User: The target is an EF-hand domain-containing protein from Eucestoda.

Target sequence: MEQYVKDNRMNQTVVQRWIRLFDPKGTGKITLESFCETLGEDVDEMLKQYPPTNVQQIRLIDREMSERMMENLLNQTRLAVREHPGDLRAQAATIKAYADRRYGDSWHCFIVNGSHGYFYSHKPNHSISFYFSDNYYFIFCTPLN

Starting minibinder: SPAAARRARRRRAVVALYRDLFARRDGRNATVSARGPGSDLQRAVEANPRESEELLELLEEEQ

Co-folded model of the target and the binder:
Amino acid sequence: MEQYVKDNRMNQTVVQRWIRLFDPKGTGKITLESFCETLGEDVDEMLKQYPPTNVQQIRLIDREMSERMMENLLNQTRLAVREHPGDLRAQAATIKAYADRRYGDSWHCFIVNGSHGYFYSHKPNHSISFYFSDNYYFIFCTPLN
Amino acid sequence: SPAAARRARRRRAVVALYRDLFARRDGRNATVSARGPGSDLQRAVEANPRESEELLELLEEEQ
Repeated sequence: MEQYVKDNRMNQTVVQRWIRLFDPKGTGKITLESFCETLGEDVDEMLKQYPPTNVQQIRLIDREMSERMMENLLNQTRLAVREHPGDLRAQAATIKAYADRRYGDSWHCFIVNGSHGYFYSHKPNHSISFYFSDNYYFIFCTPLN
Repeated sequence: SPAAARRARRRRAVVALYRDLFARRDGRNATVSARGPGSDLQRAVEANPRESEELLELLEEEQ
């Protein structure tokens, strides 16, 4: 207990010193520009050497569906990732729930990080797969019966 | 060289904090919260305690 309280107090002191350095105007926010300026780093060089991973575009792997359906499902995927960062099960549940409600039949959503193999059947023109935010997404429909 | 080792330590600490705060956001226009319970700054400092303190010490030595 005493060690935990001591560690927590030290972290709060460090955070206050950082606030004085990085948010001297009291705006409550730190921009990448102000962070780099404070540290004497070059913004362009930092972005070049360490590009943002969260601004990654959706990279289509396979699309067997209408353009409008694809756009709706990709938008829902972006929302699911934003609402449930790092929670792949919650993302999949949200995407499936939307697809079931919007389009009917039974939808499935698999999200895979890393090496994988897959094989599935689907309703014609009701399948899409893509890479986004470090994961592979597979969204497809099977007839309810 | 001691100077080169110090620069490398500084760079490593800067990169660790940058990755936690900004690399998962909208690039050049990225902003993070600095104040209040559960702020992005608080979470980054708590996740990188050695790097955070080490960088503060190095910045203070440069003055």

All structures and binding effects here are predicted from computer models, not measured.

Could R11K+L17E+L41V in the binder weaken the interaction with the target?

Advisor: Yes, it is predicted to weaken it. In helix 1, K11 trades arginine's salt bridge to target E41 and hydrogen bond to Q49 for a bond to the L39 backbone. E17 gives up leucine's contact with target W18 and F35, and the shorter V41 in helix 2 no longer reaches target I19. Any of these losses could matter. The starting design remains the running best.

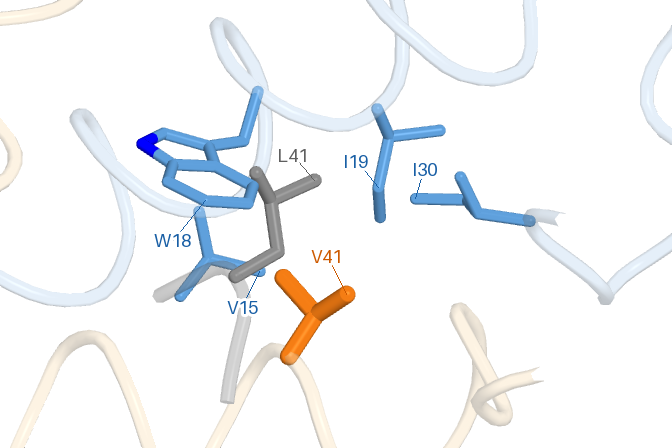
L41V near target V15, W18, I19 and I30, with the old side chain gray, the new one orange and target residues blue. Only one of the repeated predictions is pictured each time, with dashes for its possible hydrogen bonds; the description keeps to bonds found in a majority of the models.

User: True or false: L21R+R24I+Q42W makes the binder weaker.

Advisor: False; predicted binding barely shifts. R21 in helix 1 leaves target F35, and I24 in the following loop leaves target N54. In helix 2, the large W42 keeps target V15 and adds N11 and Q12, so gains may offset losses. None of the three is kept.

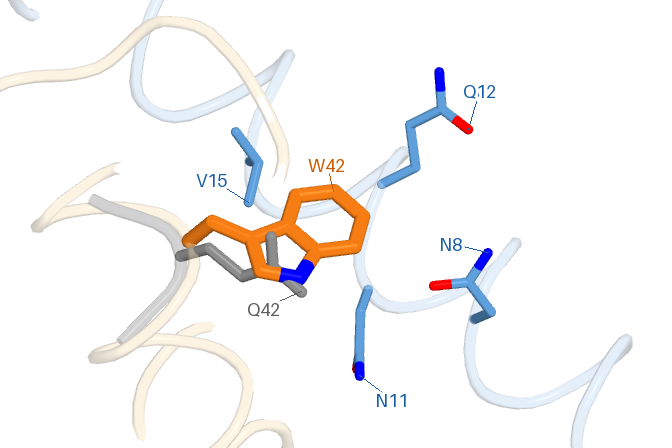
Q42W with target N8, N11, Q12 and V15.

User: Predict the outcome of V32F+R35N+V45A on complex formation.

Advisor: It is predicted to be disfavoured, and the mutant cannot be placed reliably, so its contacts are unknown. In the running best, V32 in the binder's strand pairs with target I30, loop residue R35 forms a salt bridge with target D23, and V45 in helix 2 rests against target V14, V15 and W18. Disturbing several anchors at once may be too much. The mutant is dropped.

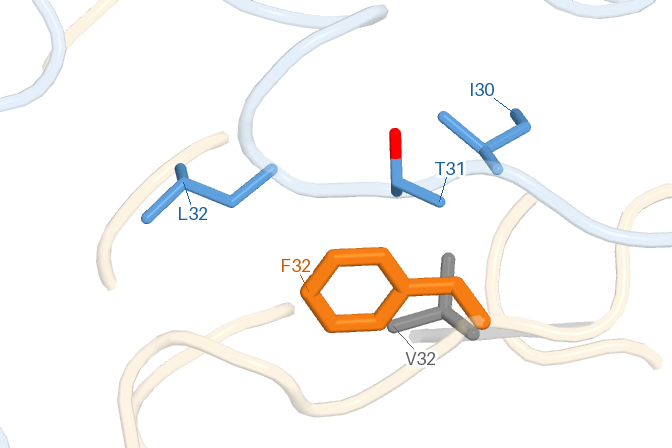
V32F laid onto the earlier pose, with target I30, T31 and L32.

User: Does Q42L make the binder stick better?

Advisor: Yes, it improves predicted binding. Both side chains touch target V15, but leucine probably suits that nonpolar neighbour better than a polar amide does. Elsewhere, binder E46 gains target M10 and binder L59 gains target L21, while binder V45 loses target V14 and V15. This mutant becomes the running best.

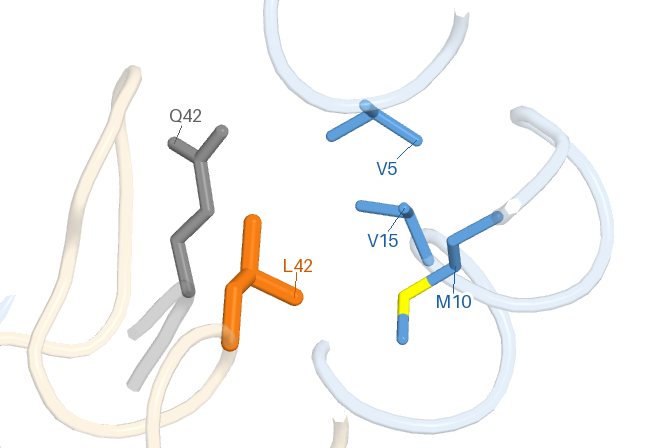
Q42L with target V5, M10 and V15.

User: Does A23G+A47S+N48H make a better or a worse binder?

Advisor: A better one, by prediction. G23, just after helix 1, keeps backbone bonding to target T53 but loses it to N54. Positions 47 and 48, where helix 2 ends, make no lasting target contact before or after. Glycine might relax the loop, but the contacts do not explain the gain or single out a substitution. All three join the running best.

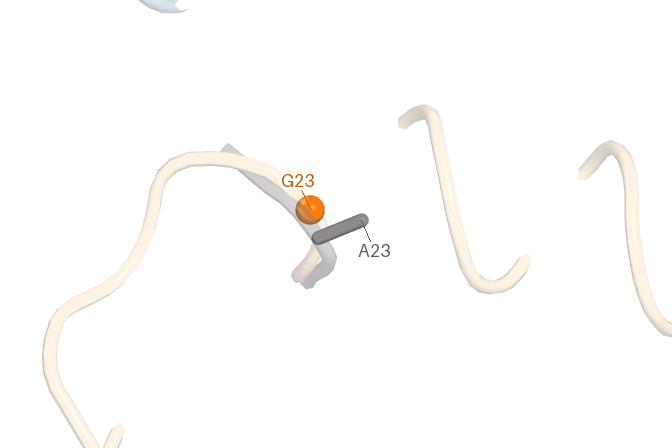
A23G, with no target residue close enough to be drawn.

User: If S33R were made, would binding suffer?

Advisor: Yes, it is expected to suffer. Serine and arginine at this strand position both only graze target G28. Binder R10 gains a salt bridge to target E41 and binder L59 loses target F22, but neither distant change clearly explains the decline. The running best keeps S33.

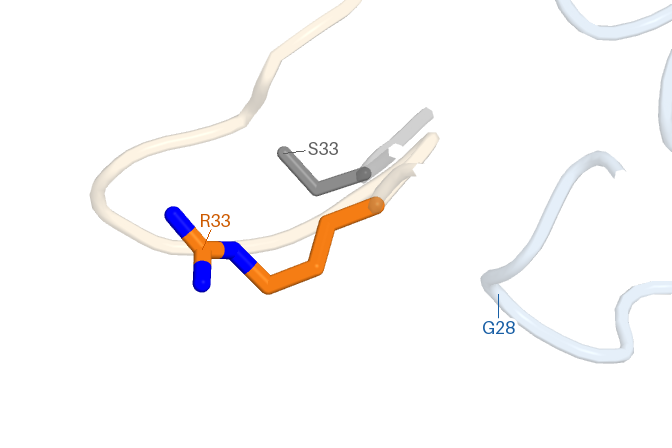
S33R beside target G28.

User: Could V14D+F22H+R24N weaken the interaction?

Advisor: Yes, the prediction is a large weakening. In helix 1, D14 still lies against target L39 and E41, now placing a negative charge beside a glutamate, which probably repels it. The more polar H22 keeps target L32 and F35 but loses T31, while N24 swaps contact with target P85 for a hydrogen bond to T53. Binder Y18 also loses its bond to the target Y50 backbone. The blame cannot be divided, and nothing is kept.

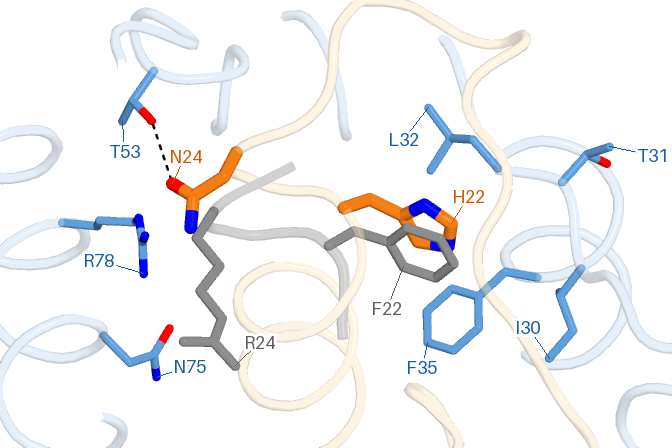
F22H and R24N with target I30, T31, L32, F35, T53, N75 and R78.

User: True or false: A34T+P49W+L56F makes the binder weaker.

Advisor: True, according to the prediction. Just past the strand, T34 adds a hydrogen bond to the target G28 backbone and reaches I19 and K29, but leaves D23. In helix 3, W49 finds target M10 and V14, where proline had no partner, and F56 adds target L21. Yet binder L21 loses target F35 and binder R35 loses target I19, so the added bulk may displace existing contacts. The running best stands.

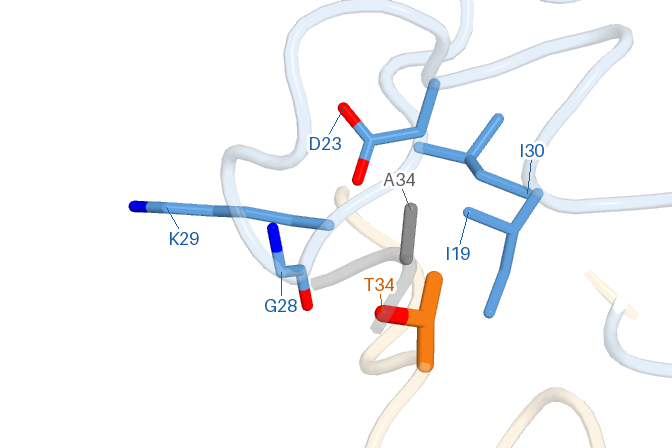
A34T with target I19, D23, G28, K29 and I30.

User: Predict the outcome of F22I on complex formation.

Advisor: It is predicted to be disfavoured. The binder's phenylalanine spans target T31, L32 and F35, whereas isoleucine reaches only L32. Binder Y18 also loses target L32, and binder A30 loses its backbone bond to that residue. The broad, nonpolar ring seems to fill this site and steady its neighbours, so F22 stays.

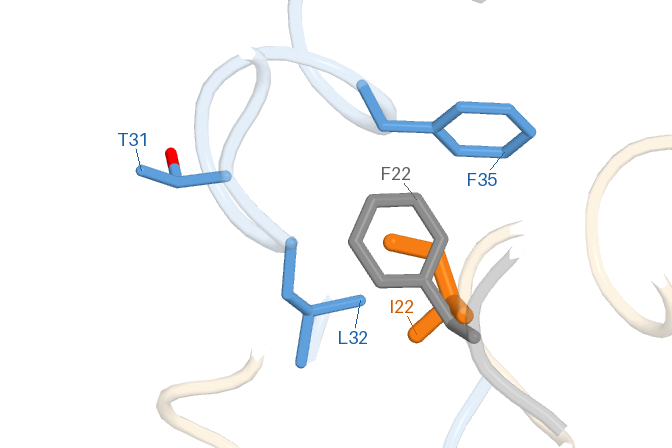
F22I with target T31, L32 and F35.

User: Does S33R+E46K+P49K make the binder stick better?

Advisor: Yes, predicted binding improves. R33 still only skims target G28, K46 in helix 2 touches target M10 as glutamate did, and K49 finds no stable partner. The contacts leave the gain unexplained, though added positive charge or a changed start to helix 3 could contribute. Since S33R alone was unfavourable, one or both lysines probably matter. All three enter the running best.

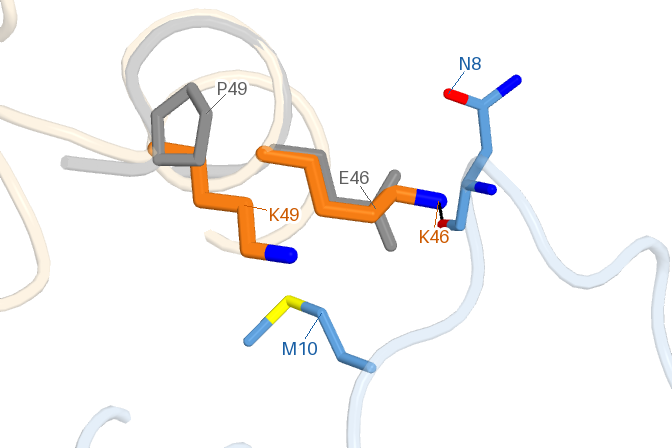
E46K and P49K with target N8 and M10.

User: Does R28H+T31H+L42I make a better or a worse binder?

Advisor: Neither; it is predicted to stay comparable. In the loop before the strand, H28 loses arginine's salt bridge to target D44 and its contact with L47. H31 in the strand keeps target T31 and adds K29, while I42 preserves the nonpolar contact with target V15. The salt bridge may be dispensable, or its loss compensated. The running best is unchanged.

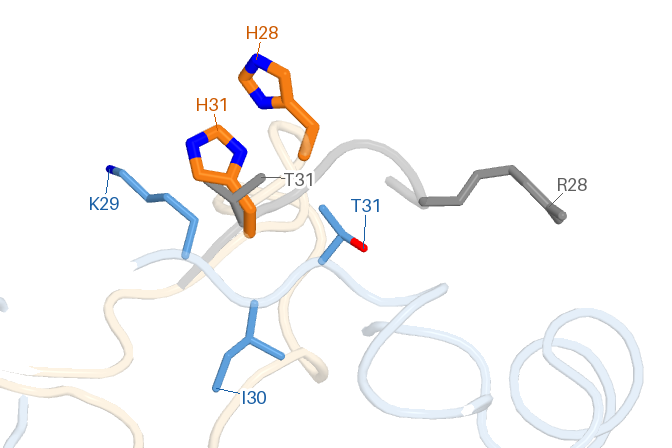
R28H and T31H with target K29, I30 and T31.

User: If L55I were made, would binding suffer?

Advisor: Yes, it is predicted to suffer greatly. In helix 3, leucine only brushes target W18 and L39, and isoleucine actually meets W18 more fully. However, binder L41 loses target F22, and binder L59 loses target L21 and F22. Branching close to the backbone may upset how the helices sit together against the target. L55 stays.

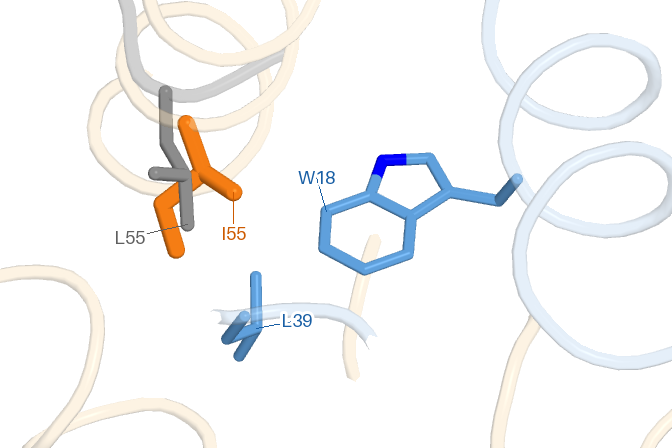
L55I with target W18 and L39.

User: Could F22I+K46R+E60I weaken the interaction?

Advisor: Yes, the models suggest it does. I22 again loses target T31 and F35, and R46 touches target M10 just as lysine did. I60 in helix 3 stays against target R17 but cannot form glutamate's salt bridge. F22I was unfavourable alone, so the cost of losing that bridge is uncertain. The mutant is set aside.

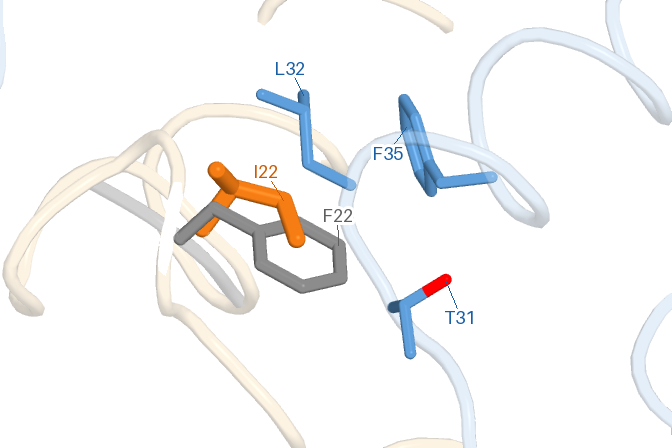
F22I with target T31, L32 and F35.

User: True or false: A30V+V32M+A34I makes the binder weaker.

Advisor: True, it is predicted to be weaker. V30 loses alanine's backbone hydrogen bond to target L32, although M32 stays paired with target I30. I34 keeps its backbone bond to target G28 but trades I30 for F22 and K29. Larger side chains may fit poorly where the two backbones run so close. None is carried forward.

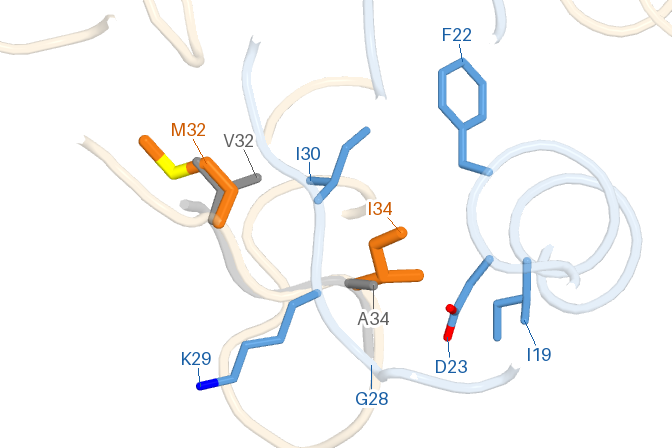
A34I and V32M with target I19, F22, D23, G28, K29 and I30.

User: Predict the outcome of G23A+R35N+L56F on complex formation.

Advisor: The models disfavour it. A23 retains the backbone bond to target T53, and F56 again adds target L21. The short, neutral N35 keeps target I19 but loses G28, along with the salt bridge and backbone bond to D23. That is a plausible cause, though not an isolated one, and binder A30 also loses its bond to target L32. The running best holds.

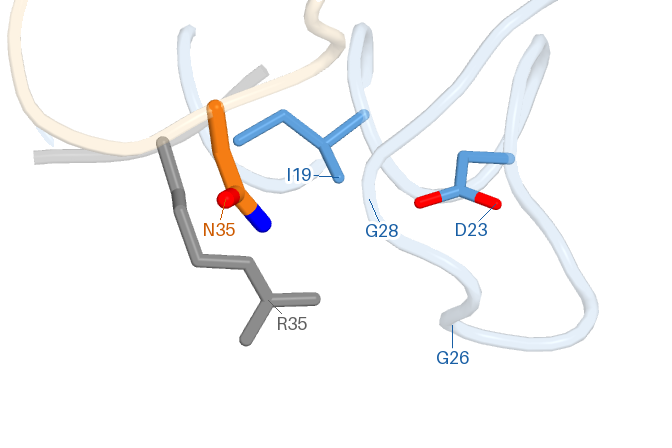
R35N with target I19, D23, G26 and G28.

User: Does Y18L make the binder stick better?

Advisor: No, it makes predicted binding worse. Leucine at this helix 1 position still touches target F35, M46 and Y50, but it misses L32 and has no hydroxyl to bond with the Y50 backbone. The site appears to reward tyrosine's reach and polar tip, so Y18 stays.

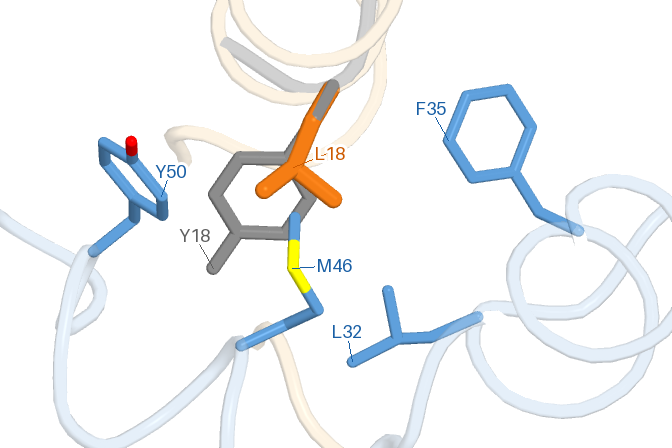
Y18L with target L32, F35, M46 and Y50.

User: Does R24I+S52L+L56I make a better or a worse binder?

Advisor: A much worse one, by prediction. I24 loses target V55 and only grazes N54 and R82. In helix 3, L52 touches target W18 as serine did, and I56 adds L21 to target R17 and W18. Meanwhile helix 2 loses target M10 and F22. Crowding around W18 might shift the helices, but no substitution is isolated, and all are discarded.

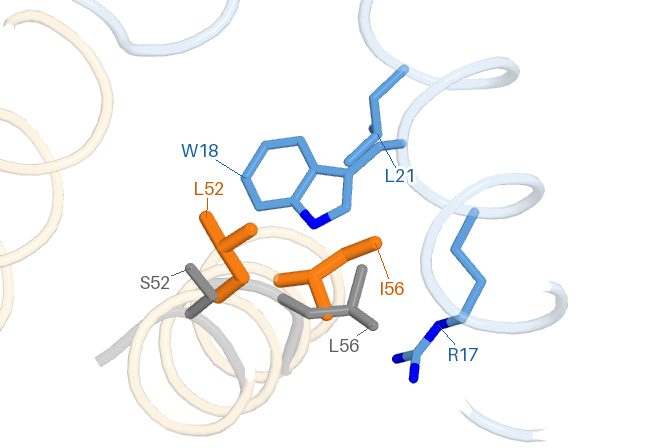
L56I and S52L with target R17, W18 and L21.

User: If L42R were made, would binding suffer?

Advisor: Yes, the predicted loss is large. Arginine still touches target V15, but brings a charge to a nonpolar spot where leucine outperformed glutamine. Binder V45 and K46 also lose target M10, and binder L41 loses target F22, suggesting that helix 2 is unsettled. L42 stays.

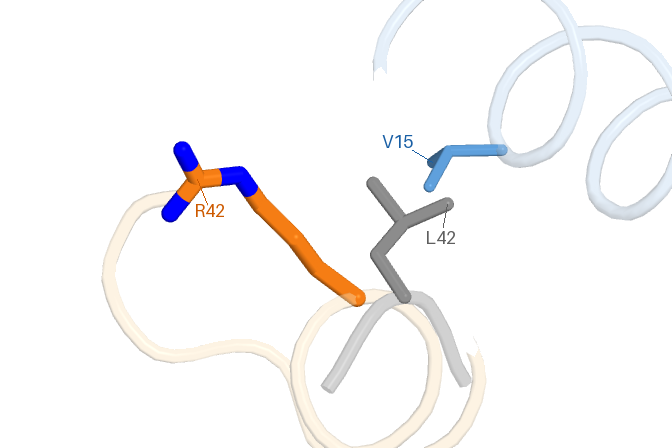
L42R beside target V15.

User: Which design is best overall, and what does this target want?

Advisor: The best carries A23G+S33R+Q42L+E46K+A47S+N48H+P49K. It is predicted to bind far better than the start, with a confidently modelled interface.

Final sequence: SPAAARRARRRRAVVALYRDLFGRRDGRNATVRARGPGSDLLRAVKSHKRESEELLELLEEEQ

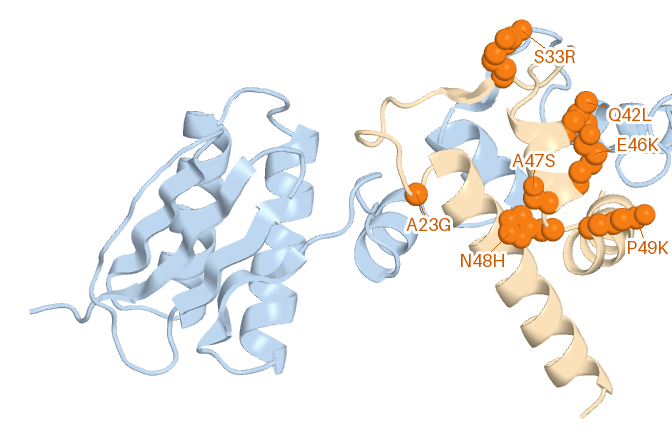
The final complex, with the target pale blue, the binder pale orange and side chains that differ from the start as orange spheres.

The predictions favour aromatic residues on binder helix 1, with Y18 and F22 covering the target surface formed by L32, F35, M46 and Y50. They also favour leucine at binder position 42 against target V15, and at 55 near target W18. Single substitutions support all four choices.

Evidence from combined substitutions points to keeping binder A30, V32 and A34 compact, so that their backbone can pair with target L32, I30 and G28. It also suggests a nonpolar residue at binder position 14 and arginine at 35, facing target D23. Binder R11 and E60 complement target E41 and R17, though their individual worth is untested. G23, K46 and K49 are favoured only as parts of their combinations.

The predictions argue against replacing either aromatic residue with an aliphatic one, putting arginine at 42 or isoleucine at 55, and, less directly, placing an acid beside target E41. Extra bulk that reaches new target residues is not favoured for its own sake, since it often comes with lost contacts elsewhere.